A lone phenylalanine sits in a loop beside a group of β-strands at the site examined here, on an acetyltransferase from Levilactobacillus. Nothing was measured: all structures and outcomes are computed predictions.

Target sequence: MTEPAIFQRALAGQPIDVTREDYQEIPQTVQRTQELLKTFNQRDQTPEQRRVTLSQVVGYSVPESAEVNAPVHSDFGPHIFISDHVFVNQDVMFVDLGGIYLGEGALIGPRATLVTVNHLEGPAHRRDVQAKAIHIEKNAGLVRGRPFSQG

Starting sequence of the 73-residue minibinder: DELVFTIIVDFTANTLTLYADEDSEVFIVSIKFITDGDGDDYVEVTLYYNDKEYTFEFPADEDISEVTIYIRD

Here is the predicted structure of the unmutated complex.
């Protein structure tokens, strides 16, 4: 499905003006995400049911090798990008408007908060919302006690 | 025992990369991008290892910041 232009603008790290005509797409998406996450967070859900529901939140099929524990929170939803072997512990909060990319094997701790939205400080920028993407990657080639080396 | 990992923050690409041993249980707890009133960028990273939290802050004086972190048990 084609994302609204304002979502693509947020992923590109471009300022978001709250007066834009398509601004309403954001709170509408937030409401949809909140409703889906009520289901995801129910105690009687199996891991498979949670993976299916989370896939509706993010808009693609979440990998079976990924584990995302309930409860999970998001104030947007569609910009959480989950790769193989990702582990997300309980009570994680995603502020994902700007894009949160969880690379293969990333480990997210309990009650973690990942925030992509930043209000620029100073009087000239008070109304603008600027997003910066977060990419978390775990490289399988790392050796304990040593940084990644180039061959 | 010693845990070593590297965090690379690239403000041009807007990426944060963590390199850690796959056998280690290092969890990302918090990542916050902070821009102050002068437009100076910082990144605050909180990690969880062996029931302890560790917080690091990187001032963004360069386009790419790299920090190697050592944690002893």
């Amino acid at each position: 499905m084609t994302e609204p232009a304002i979502f693509q603008r947020a992923l590109a790290g471009q300022p978001i003006d709250v007066t834009r005509e398509d601004y309403q797409e954001i709170p509408q998406t937030v409401q949809r995400t909140q409703e889906l996450l009520k289901t995801f967070n129910q105690r009687d859900q199996t891991p498979e049911q949670r993976r299916v529901t989370l896939s509706q939140v993010v808009g693609y099929s979440v990998p079976e090798s990924a584990e995302v524990n309930a409860p999970v929170h998001s104030d947007f939803g569609p910009h959480i990008f989950i790769s193989d072997h990702v582990f997300v512990n309980q009570d994680v909060m995603f502020v994902d408007l700007g894009g949160i990319y969880l690379g293969e094997g990333a480990l997210i701790g309990p009650r973690a908060t990942l925030v992509t939205v930043n209000h620029l400080e100073g009087p000239a920028h008070r109304r603008d919302v600027q997003a910066k993407a977060i990419h978390i990657e775990k490289n399988a080639g790392l050796v304990r006690g040593r940084p990644f080396s180039q061959g | 025992d010693e845990l070593v990992f590297t965090i690379i923050v690239d403000f041009t690409a807007n990426t944060l990369t963590l390199y850690a041993d796959e056998d280690s249980e290092v969890f990302i707890v918090s990542i916050k991008f902070i821009t102050d009133g002068d437009g100076d960028d910082y990144v605050e990273v909180t990690l969880y290892y062996n029931d302890k939290e560790y917080t690091f802050e990187f001032p963004a004086d360069e386009d790419i910041s790299e920090v190697t972190i050592y944690i002893r048990d």

Each trial mutates the reference, the best design so far. Mutations are always in the binder, and the partners listed for them belong to the target.

Trial 1 introduces F27→W + D41→E, in binder strands 3 and 4. The starting design has no reliable pose, so neither original residue has assignable contacts. For this variant, the predicted strength of binding grows, and it becomes the reference. W27 rests against target F87, L107, I108 and G109, while E41 forms a salt bridge with target K132. An aromatic ring plausibly suits the nonpolar patch, and glutamate reaches farther than aspartate, but their contributions are not separated.

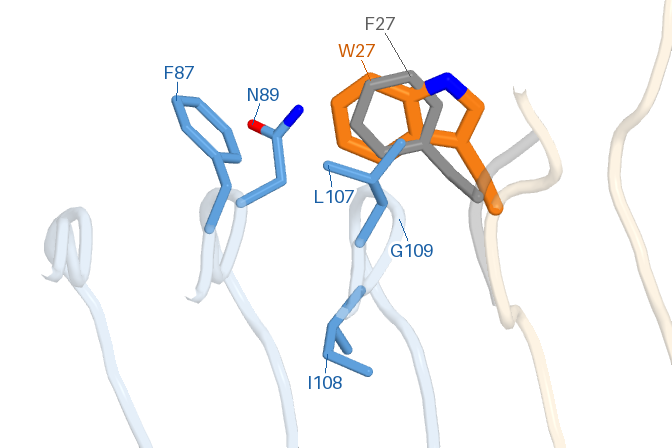
F27→W beside target F87, L107, I108 and G109, with the old side chain gray, the new one orange and target residues blue. The close-ups each come from a single predicted structure, whose polar contacts are dashed; a bond that most other predictions lack is treated as absent in the text.

Trial 2 tests T15→E + L16→V + E22→S + I31→V. In strand 2, T15 touches target A133 and H135, and L16 pairs with their backbone. Loop residue E22 contacts N139, and I31 in strand 3 lies against L114, I134 and I136. The variant is predicted to bind about equally and is not kept. E15 adds a hydrogen bond to H135, S22 has no persistent partner and V31 loses I136. Backbone pairing survives, which may explain the tolerance.

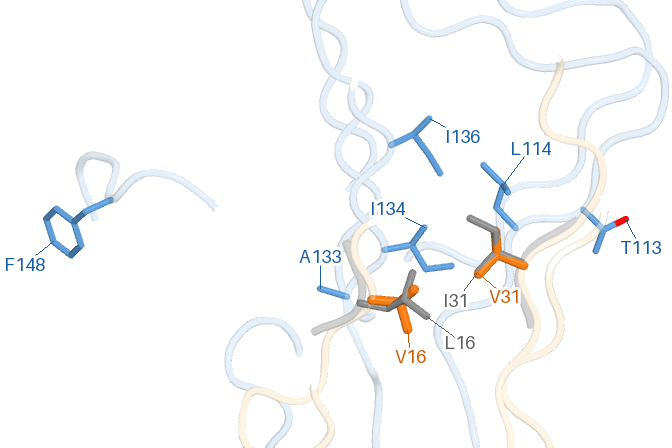
I31→V and L16→V near target L114, A133, I134 and I136.

Trial 3 combines L18→V + I31→V + T35→V. L18 pairs with the backbone of target H135 and E137, I31 meets L114, I134 and I136, and T35 touches L120. Assuming the binder acquires these mutations, the complex is expected to be far less stable. No reliable pose remains, so contacts cannot identify the cause, although the tolerance of V31 in trial 2 points toward the other mutations.

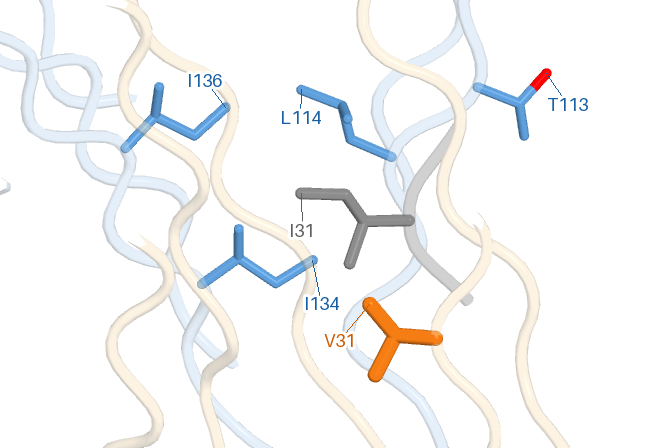
I31→V near target L114, I134 and I136, with the variant laid onto the earlier design's pose.

Trial 4 makes S30→N + T35→S + E41→A. S30 grazes target T113 and L114, T35 touches L120, and E41 pairs with K132. According to the prediction, the mutations make the binder worse at holding the target, and the pose is again uncertain. Alanine cannot form the salt bridge, a plausible cause that this combination does not isolate.

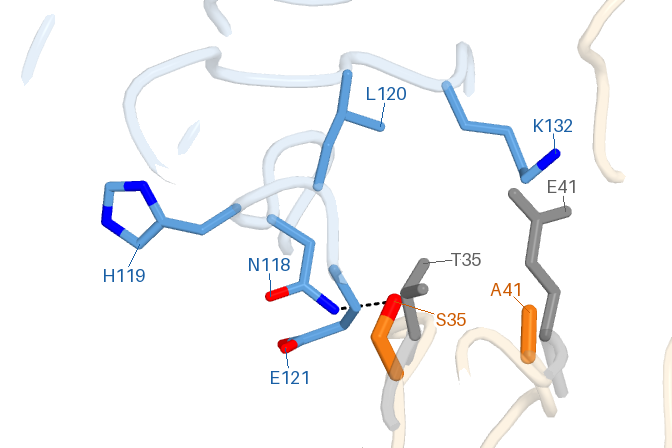
T35→S and E41→A near target N118, L120 and K132.

Trial 5 changes only F33→W, where the strand 3 phenylalanine lies against target K132 and I134. The predicted strength of binding grows greatly, and the variant becomes the reference. W33 keeps those partners, adds T116, hydrogen-bonds to the A133 backbone and pairs its own backbone with V115. Binder L18 also gains contact with target I136. The indole probably fits because it offers both a broader surface and an NH donor that phenylalanine lacks.

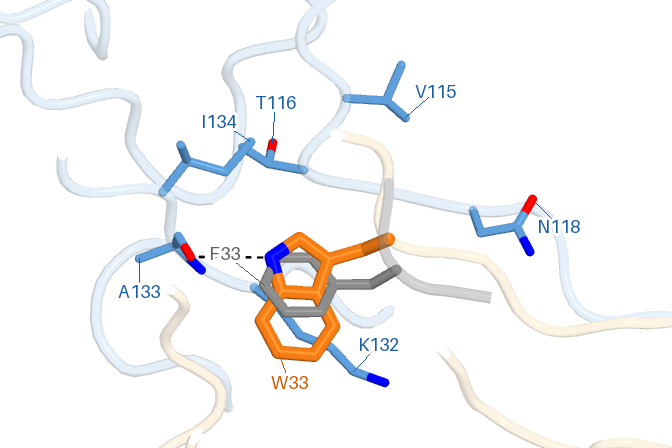
F33→W among target V115, T116, K132, A133 and I134.

Trial 6 tests L18→V alone. L18 pairs with target H135 and E137 and now touches I136. The variant is predicted to bind far worse. V18 keeps the backbone bonds but misses I136, and binder W33 loses its pairing with target V115, although binder I31 gains I136. The shorter, β-branched side chain may disturb how the strands sit together, which could also account for trial 3.

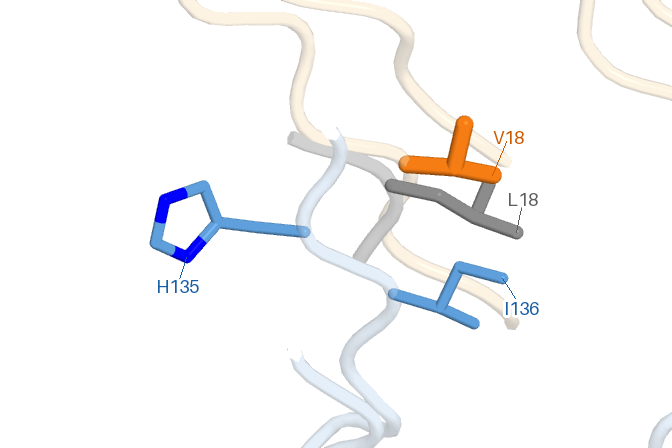
L18→V beside target H135 and I136.

Trial 7 introduces L16→V + E22→S + V29→L + E57→R. L16 pairs with target A133 and H135, E22 touches A140, V29 pairs with T113, and E57 in strand 5 has no lasting contact. With these mutations, the modelled complex is more stable, and the variant becomes the reference. V16 adds packing against I134, S22 shifts to K138, L29 keeps its backbone bond and R57 stays unengaged. Closer packing may help, but V16 and S22 also appeared in the neutral trial 2, so credit remains unassigned.

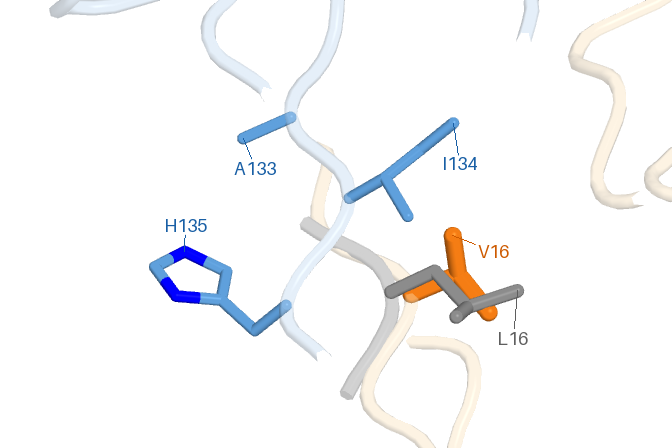
L16→V beside target A133, I134 and H135.

Trial 8 makes A13→P + T15→E. A13 sits in a loop without a steady partner, and T15 touches target H135. According to the prediction, the pair makes the binder far worse at holding the target. E15 gains A133 and a hydrogen bond to H135, while P13 stays out of contact, so the contacts do not explain the decline. Since E15 was tolerated in trial 2, proline may be straining the turn into strand 2.

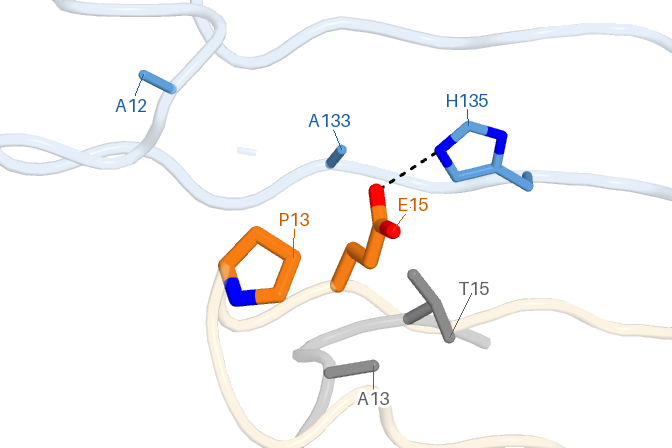
T15→E and A13→P near target A12, A133 and H135.

Trial 9 tests L3→E + T35→H + G37→K. L3 in strand 1 brushes target N139, T35 makes a backbone hydrogen bond to N118, and loop residue G37 grazes E121. The predicted strength of binding persists, and the reference stays. H35 adds packing on N118 and hydrogen bonds to N118 and the H119 backbone, E3 skims L142, and K37 finds no partner. Polar bonds at this margin may do little more than replace bonds to water.

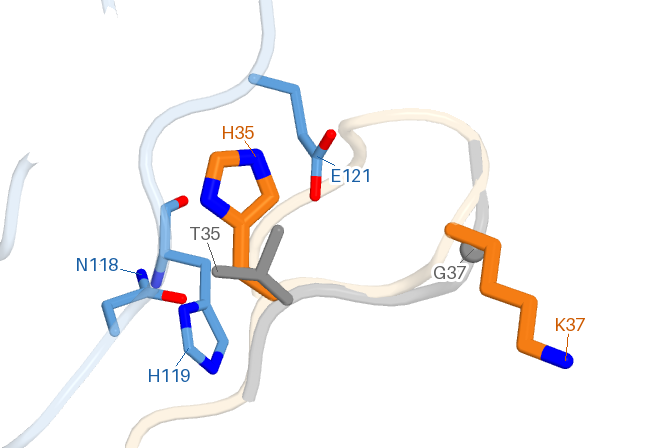
T35→H and G37→K near target N118, H119 and E121.

Trial 10 isolates I31→V. I31 pairs with the backbone of target T113 and V115 and lies against L114, I134 and I136. The variant probably binds about equally, by the model's estimate, and is not kept. V31 loses I136, and binder A20 loses its pairing with target E137 and N139. Valine retains the other partners of position 31, apparently enough for this hydrophobic cluster.

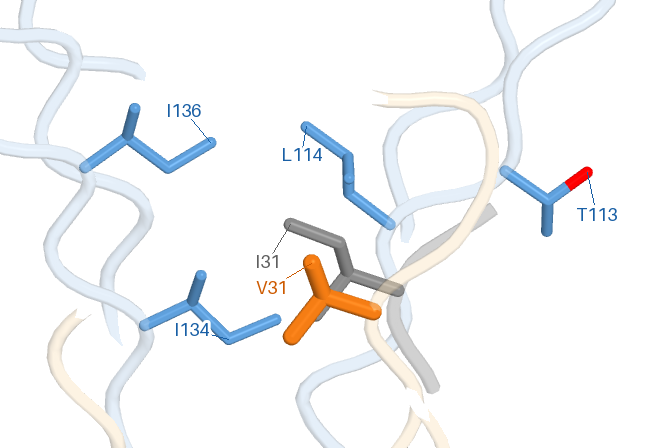
I31→V among target T113, L114, I134 and I136.

Trial 11 makes I34→L, at a strand 3 residue that only grazes target N118. Assuming the binder acquires it, the complex is expected to be as stable as before, so the reference stays. L34 makes the same faint contact, suggesting that the target hardly distinguishes these isomers.

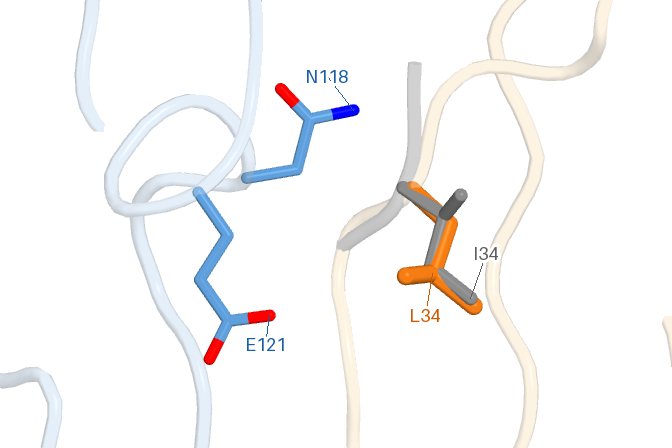
I34→L near target N118 and E121.

Trial 12 tests S30→N, where the serine brushes target T113 and L114. According to the prediction, it makes the binder no better or worse at holding the target, and it is not kept. N30 just reaches T113. The position seems permissive, which makes N30 a less likely cause of the decline in trial 4.

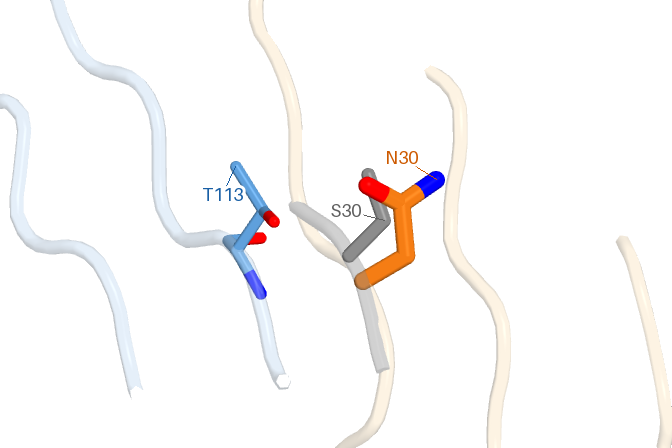
S30→N beside target T113.

Trial 13 introduces A20→L + D21→P + S30→A. At the end of strand 2, A20 pairs with target E137 and N139, and D21 grazes N139; S30 brushes T113 and L114. The predicted strength of binding grows, and the variant becomes the reference. L20 keeps the pairing and adds packing against K138, P21 and A30 make only faint contacts, and binder S24 gains a backbone hydrogen bond to target K138. Leucine may cover the lysine's aliphatic stem while proline steadies the adjoining loop, though neither is tested alone.

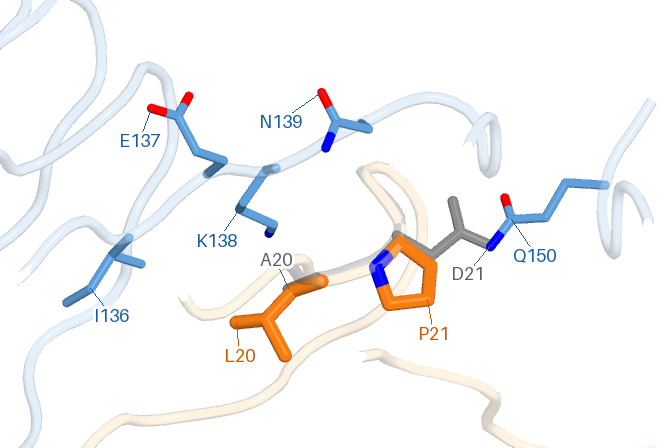
A20→L and D21→P near target E137, K138 and N139.

Trial 14 combines L18→F + Y19→F + T68→I. L18 pairs with target H135 and E137, Y19 lies against E137, and T68 in strand 6 skims R146. The variant is predicted to bind worse. F18 and F19 retain their contacts, and I68 loses only a faint one, leaving the decline unexplained. Together with the valine result, it hints that position 18 is sensitive to side-chain shape.

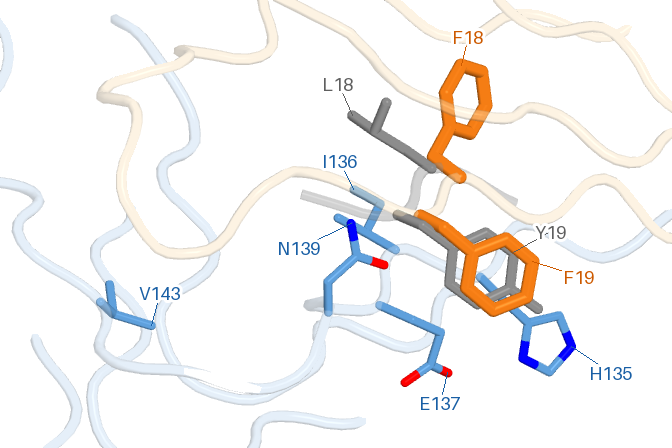
L18→F and Y19→F near target H135, I136 and E137.

Trial 15 makes the reversion W27→F, where the tryptophan covers target F87, L107, I108 and G109. With it, the modelled complex is as stable as before, and the reference keeps W27. F27 loses only I108. Either ring appears sufficient in this background, suggesting that E41 may have mattered more in trial 1.

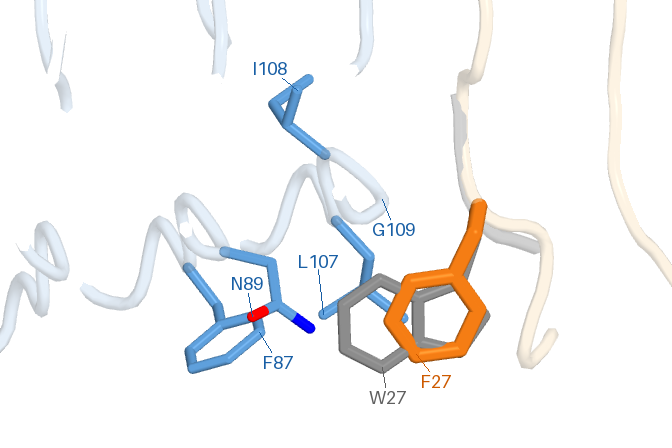
W27→F beside target F87, L107, I108 and G109.

Trial 16 tests N14→K + L20→E + V26→L + I28→F. N14 in strand 2 hydrogen-bonds to the backbone of target G13 and touches K132, and L20 lies against K138. Loop residue V26 grazes L107, and I28 in strand 3 meets I108 and I136. According to the prediction, the mutations make the binder far worse at holding the target. K14 loses the G13 bond, E20 gains a salt bridge with K138, and L26 and F28 keep their partners. Repulsion between binder K14 and target K132, or crowding by F28, could be responsible.

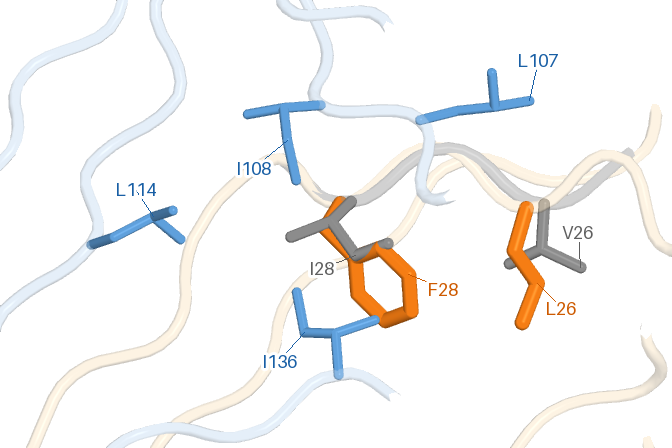
I28→F and V26→L near target L107, I108, L114 and I136.

The best design overall comes from trial 13, which also carries the mutations of trials 1, 5 and 7. It has a confidently modelled interface and is predicted to bind far better than the start.

Final sequence: DELVFTIIVDFTANTVTLYLPSDSEVWILAIKWITDGDGDEYVEVTLYYNDKEYTFRFPADEDISEVTIYIRD

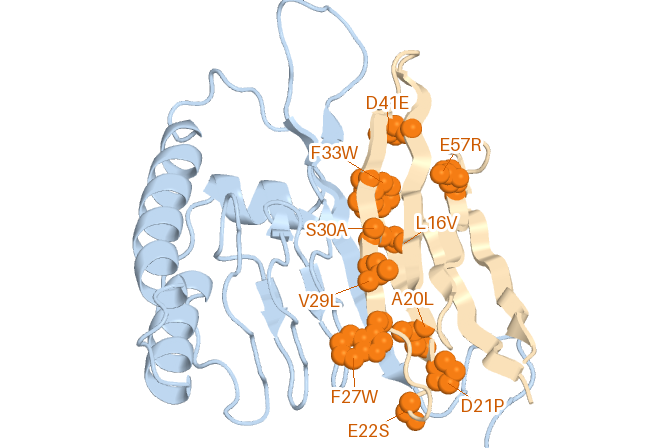
The final complex, with the target pale blue, the binder pale orange and side chains that differ from the start as orange spheres.

The predictions favor a binder that pairs backbone to backbone along two stretches of this target: strand 2 with A133 to N139, and strand 3 with L107, G109, T113 and V115. The clearest side-chain preferences are tryptophan at binder position 33, against target K132 and I134, and leucine at 18. The best design also places an aromatic ring at 27 by target F87, and aliphatic residues at 16, 28 and 31 against target I108, L114, I134 and I136. Binder E41 pairs with target K132, and binder L20 covers target K138, though both arrived with other mutations. Binder positions 30 and 34 tolerate the substitutions tried.

The predictions argue against valine at 18 and, less certainly, against proline at 13, lysine at 14, phenylalanine at 18 or 28, and alanine at 41. Added hydrogen bonds or salt bridges at binder positions 15, 20 and 35 bring no predicted gain in the combinations tested.